# Side-chain recognition between a minibinder and a HAD-IA family hydrolase

This site on a HAD-IA family hydrolase from Cyanobacteriota posed a problem of mixed chemistry: how to cover nonpolar side chains while accommodating the charges and loop backbone beside them.

Target sequence: MSNLRLITHIIYDFDGLLLNTEPIHAQVNQTIAARYGKTFDATVRTKVMGRRAQDSAQVIIDVLSLPLTVEEYLAQKDAIIYDLYPAACPMPGAMELTRHFHQAQLPQAIASSSSRRPFQYKTLHYQDWLQLFDLIVLGDDPAIANGKPAPDIFLLAAERLGAVPAHCLVFEDSLAGLFAAKQAGMAVVAVPDPIMDKRLFQAADQVLNSLTEFNPQDWNLPL

Starting binder of 64 residues: MIDYAEWLAQFDDNSEFILEALRQLHDAYRSVLEGPGPGKVSPAYRADSESAVRAIEAYFERRS

Modelled complex:
């Protein structure tokens, strides 16, 4: 039996769900590490995945024994990353799915933990794609008191969409985002990074390897 | 709401990926409890966040 919950609105995470920004972050970290004869490999990547910028910097400095303060690391990162963000590519299936729901006249929002400036650079070449969304809520919105796993960003998105949270479907790639959406009373399709243990995401209503696997019929949504 | 203890009980090993994900989730929940908007966290969300923190800490203690 397919899911019987009525879905009227779609809400997406952004980084790692719609836009593949992880390779950009890895490239920046490897560039900095190489300046000091070090390598940013998969082991280090695992330790920093999902962390905030200051925490990631501290982990990298400690693990690689870099002769930098967190402030110095972040300054080197900022000097590089904004030139690279525009090269980030959509996640597989992201444009197809969002275009499909737009054509079906299903309201869609982005709820991104990203601040406005990084988001603008990440989306520099995707203005036509952004027009498919009825609403974009960013992490630096002053109406958000607490970030994920608090439900604030998802509840704010639903409020601004005029949506009932129980009728919202969230697409998320992170554990904190999954719990934020569940706390908001929303249905969740989790699409975690392949390196993650999918058992962590059992609270999700559905777990996929890729957005390309999403079947609208599982949710009684238009084909 | 989520029964964090039941959810955590299914993880028998000390996989580095599982431990690191749980550490990051723990820190994120603590940030909610200790963050700039403590008055905006309803009693229900506070209780859930405290339950999550306690369950994750107990999980780490059992695997030490």

All structures and binding outcomes here were computed rather than measured. Every change was made in the binder, and each mutant was built on and compared with the best design so far.

## Tyrosine for Glu20, phenylalanine for Arg23

With tyrosine in place of Glu20 and phenylalanine in place of Arg23, the binder was predicted to bind about equally well. Tyr20 lay against the target's Thr46 and Lys47, giving up glutamate's salt bridge to target Arg51. Phe23 packed against that arginine, replacing a nearby like charge. Lost attraction and relieved repulsion may have cancelled.

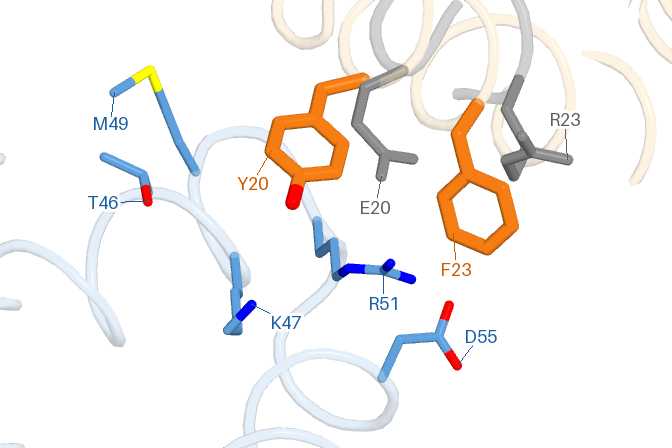
Tyrosine for Glu20 and phenylalanine for Arg23, with old side chains gray, new ones orange and target residues, including Thr46, Lys47 and Arg51, blue. Each close-up shows one of several predicted models, with close polar atoms joined by dashes; the discussion ignores those that don't recur across predictions.

## Phenylalanine for Leu25

Phenylalanine in place of Leu25 was expected to weaken the complex. Both residues reached the target's Leu175 and Phe179 from the second helix, so the contacts left the loss unexplained, though a rigid ring may have fitted less comfortably.

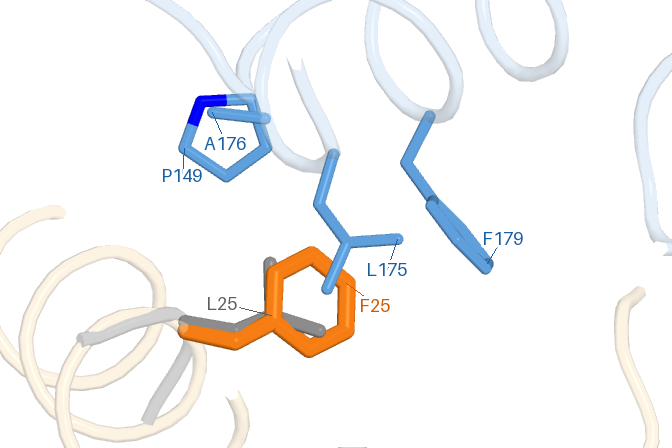
Phenylalanine for Leu25, with target Leu175 and Phe179.

## Tyrosine for Phe17

Tyrosine in place of Phe17 left predicted affinity about level. Either ring rested on the target's Thr46 and Ile195, and the added hydroxyl apparently contributed little.

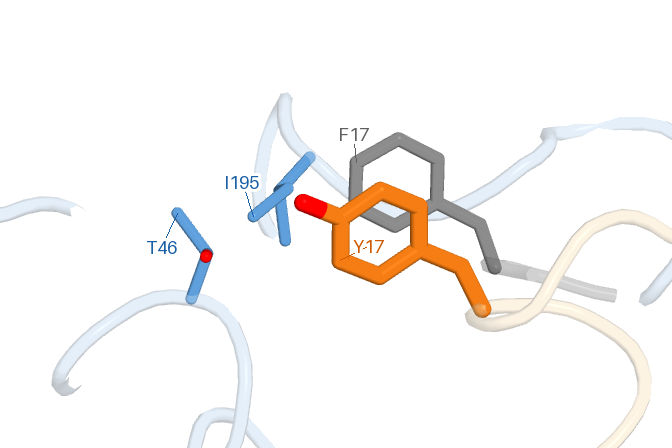
Tyrosine for Phe17, with target Thr46 and Ile195.

## Leucine for Trp7, glutamate for Gln24

Once leucine stood in place of Trp7 and glutamate in place of Gln24, binding was expected to fall sharply. The mutant could not be placed reliably on the target. Trp7 had covered the target's Phe179 and Leu200 and hydrogen-bonded to the latter's backbone, while Gln24 had bonded to the backbone of target Met49. Both changes removed side-chain hydrogen-bond donors, but neither could be blamed alone.

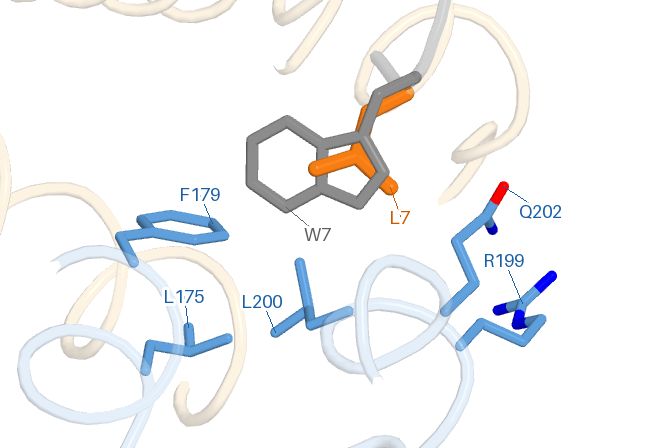
Leucine for Trp7, with target Phe179 and Leu200.

## Leucine for Phe11 and Ile18

With leucine in place of both Phe11 and Ile18, the binder was predicted to bind less well. Leu11, in a loop, still met the target's Arg199 and Leu200, while position 18 shifted from target Asp197 to Leu200. Either the lost ring or the altered branching could have been responsible.

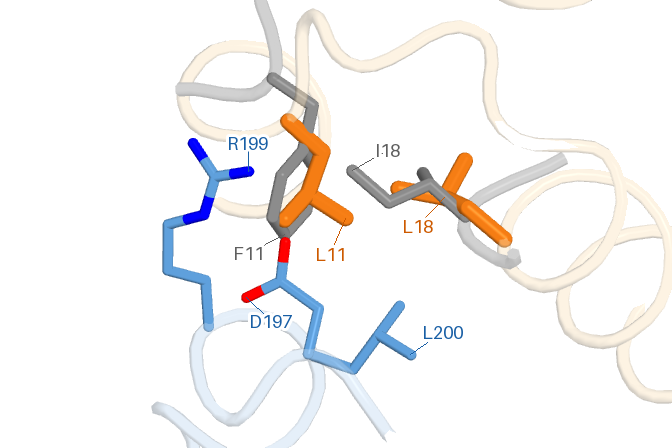
Leucine for Phe11 and Ile18, with target Asp197, Arg199 and Leu200.

## Phenylalanine for Ile2, glutamate for Gln10

Phenylalanine in place of Ile2, with glutamate in place of Gln10, was expected to leave the complex about as stable. Phe2 kept contact with the target's Phe179 and added Ala203, whereas Glu10 lost the hydrogen bond to target Gln202. These effects may have offset each other.

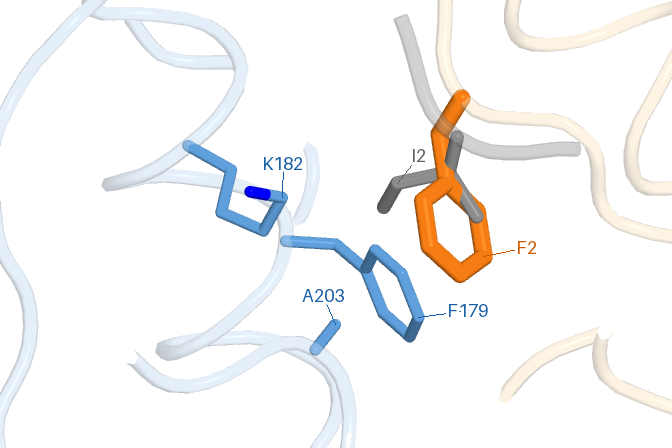
Phenylalanine for Ile2, with target Phe179 and Ala203.

## Aspartate for Gln24, tyrosine for Leu25

Aspartate in place of Gln24 and tyrosine in place of Leu25 brought a large loss of predicted affinity, and no dependable bound arrangement emerged. Aspartate probably could not reproduce glutamine's bond to the target's Met49 backbone, and tyrosine may have crowded target Leu175 and Phe179.

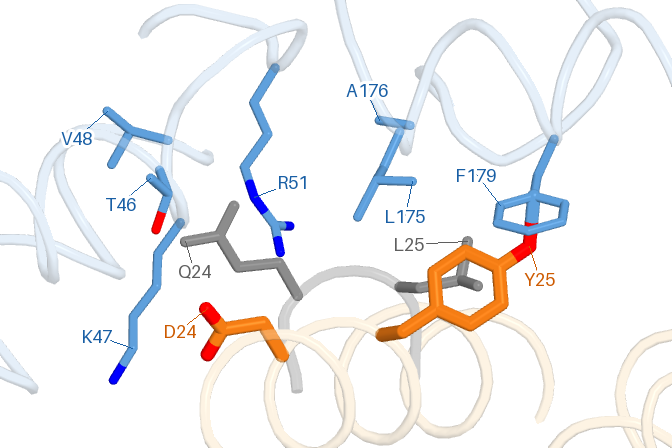
Aspartate for Gln24 and tyrosine for Leu25, with target Arg51, Leu175 and Phe179.

## Tryptophan for Glu20

With tryptophan in place of Glu20, binding was expected to decrease. The indole lay against the target's Lys47 and Arg51, but the salt bridge to Arg51 was gone. Unlike the Tyr20 mutant, this binder retained Arg23, whose repulsion may have gone uncompensated.

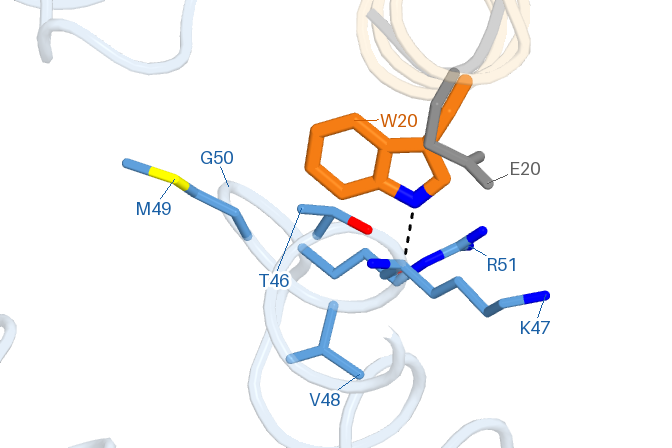
Tryptophan for Glu20, with target Lys47 and Arg51.

## Glutamate for Asp13, lysine for Gln24

Carrying glutamate in place of Asp13 and lysine in place of Gln24, the binder was predicted to bind much as before. Glu13 turned a glancing contact with the target's Arg199 into a salt bridge, but approached the like charge of target Asp197. Lys24 bonded to the target backbone at Gly50 instead of Met49, suggesting that another long donor could serve.

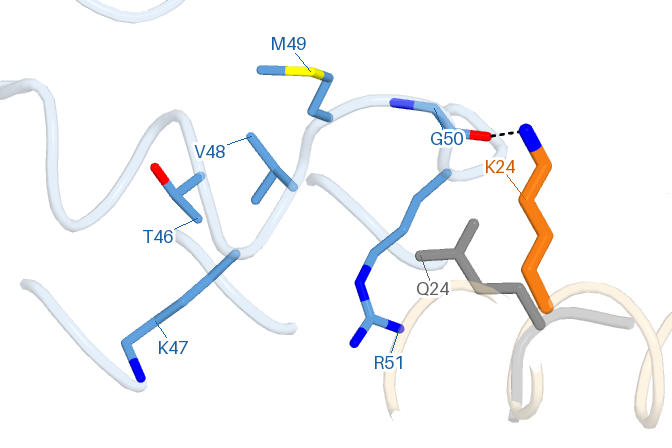
Lysine for Gln24, with target Met49, Gly50 and Arg51.

## Valine for Ile18, alanine for Val41

Valine in place of Ile18, with alanine in place of Val41, was expected to strengthen the complex. Val18 stayed against the target's Asp197, while loop position 41 lost a marginal contact with target Asn146. The contacts did not explain the gain. Both changes were carried forward, and this mutant replaced the start as the best design so far.

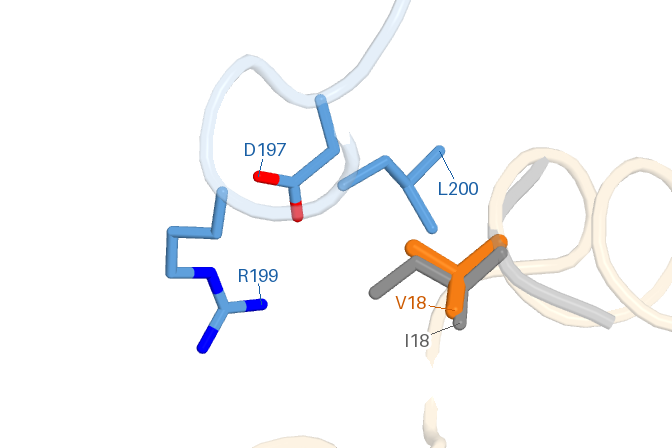
Valine for Ile18, with target Asp197, Arg199 and Leu200.

## Valine for Tyr45

Valine in place of Tyr45 gave a large gain in predicted affinity and was kept. From the third helix, tyrosine had touched the target's Pro151 and Gln183, whereas valine met only Pro151. Elsewhere, binder Asp13 gained a salt bridge to target Arg199, and binder Gln10 lost a backbone hydrogen bond to it. Removing the bulky ring may have let the binder settle more favorably.

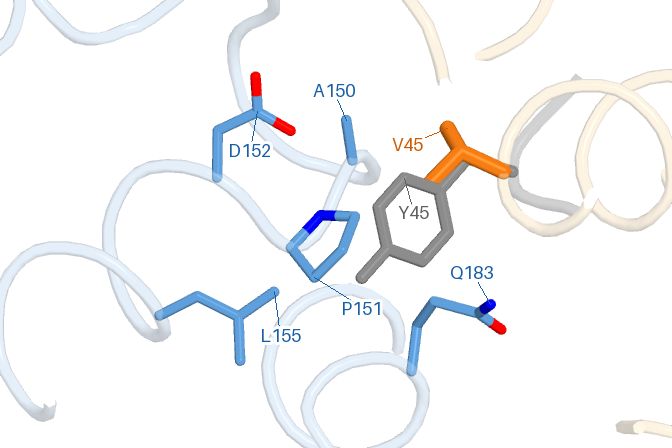
Valine for Tyr45, with target Pro151 and Gln183.

## Arginine for Phe11

Once arginine stood in place of Phe11, binding was expected to drop steeply, and the binder's placement became uncertain. The ring had rested on the target's Arg199 and Leu200, where a positive charge would plausibly face both repulsion and poor solvation.

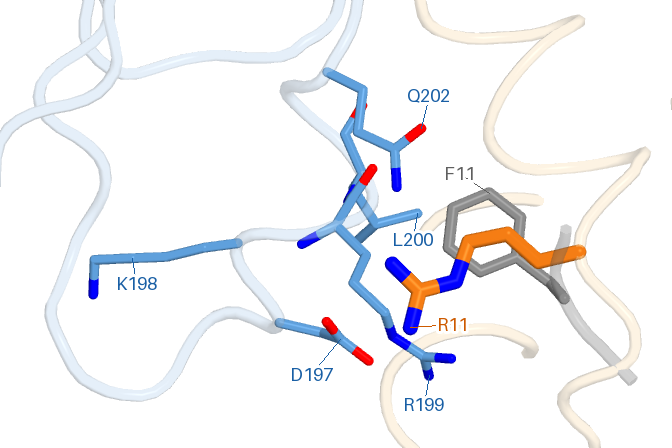
Arginine for Phe11, laid onto the earlier design's pose, with target Arg199 and Leu200.

## Threonine for Ile2, asparagine for Lys40

With threonine in place of Ile2 and asparagine in place of Lys40, the binder was predicted to bind more weakly. The smaller, polar Thr2 lost its hold on the target's Phe179. Lys40 had grazed target Ala145 and Asn146, and Asn40 grazed only the latter. Lost nonpolar packing seemed a likely cause, though the changes were not separated.

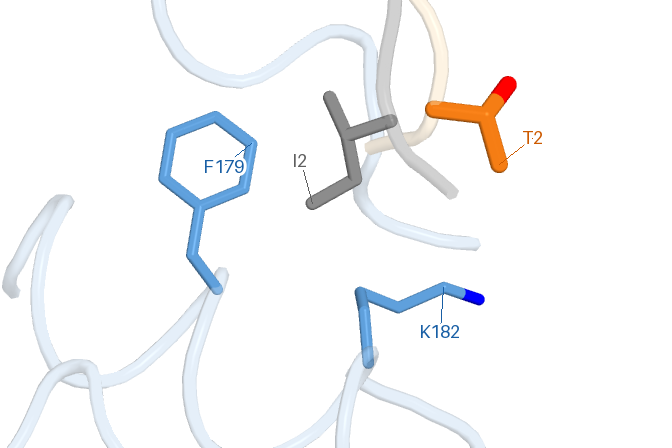
Threonine for Ile2, with target Phe179 and Lys182.

## Phenylalanine for Ala28, leucine for Val32

Phenylalanine in place of Ala28, with leucine in place of Val32, was expected to loosen the complex. Phe28 kept alanine's contact with the target's Pro149 and also reached its Gly50, Arg52 and Ala176. Leu32 retained valine's partners, target Asn146, Pro149 and Ala150. Despite the wider contact, added bulk may have disturbed the seating of the second helix.

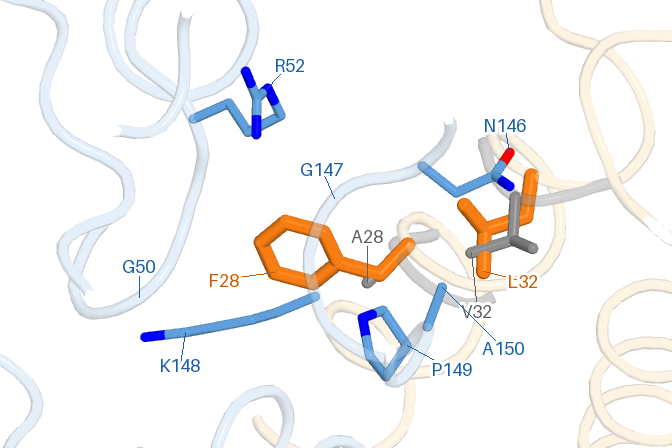
Phenylalanine for Ala28 and leucine for Val32, with target Gly50, Arg52, Asn146 and Pro149.

## Glutamate for Asp27

Glutamate in place of Asp27 left predicted affinity essentially unchanged. Both acids formed a salt bridge with the target's Arg51, whose flexibility probably accommodated the extra length.

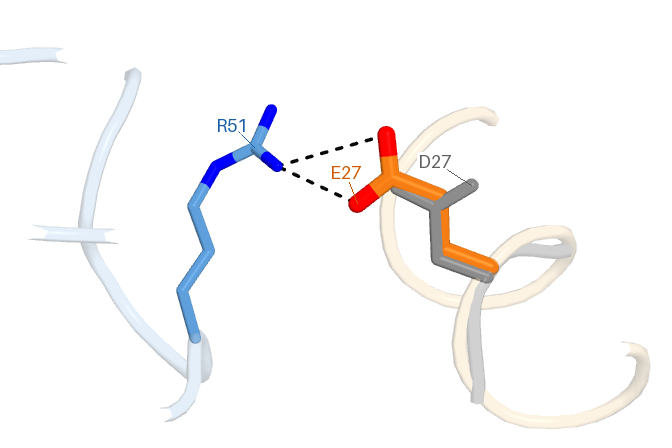
Glutamate for Asp27, with target Arg51.

## Isoleucine for Phe17, alanine for Pro38

With isoleucine in place of Phe17 and alanine in place of Pro38, binding was expected to increase, and both changes were kept. Phe17 had by then rested on the target's Thr46, whereas Ile17 met its nonpolar Ile195 and Met196. Unlike proline, Ala38 brushed target Asn146, to which binder Gly37 gained a backbone hydrogen bond. Better packing, a freer loop or both could have contributed.

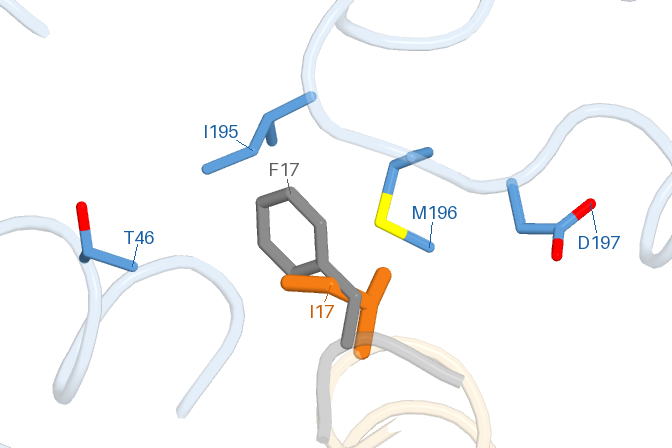
Isoleucine for Phe17, with target Thr46, Ile195 and Met196.

## What the target asked of a binder

That last mutant was the best overall, combining Ile17, Val18, Ala38, Ala41 and Val45. Its interface was modelled with confidence, and its predicted binding was far better than that of the start.

Final sequence: MIDYAEWLAQFDDNSEIVLEALRQLHDAYRSVLEGPGAGKASPAVRADSESAVRAIEAYFERRS

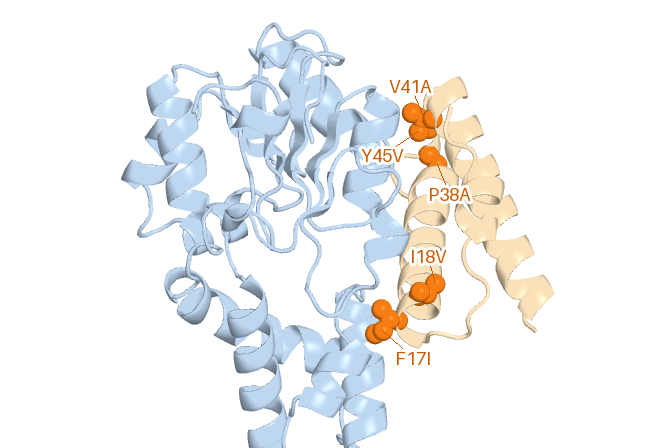
The final complex, with the target pale blue, the binder pale orange and side chains differing from the start as orange spheres.

The predictions favored nonpolar cover for the target's Leu175, Phe179 and Leu200, supplied by the binder's aromatic Trp7 and Phe11, aliphatic Leu25 and a hydrophobic residue at position 2. They also favored acids at binder positions 20 and 27 facing target Arg51, and a long hydrogen-bond donor at 24 for the adjacent target backbone.

Elsewhere, compact binder side chains fared best, most clearly Val45 against target Pro151. Ile17, Val18 and small residues at 28 and 32 were supported only by paired changes. The predictions disfavored positive charge at binder position 11, rings at 25, tyrosine at 45, and tryptophan in place of Glu20 while Arg23 remained.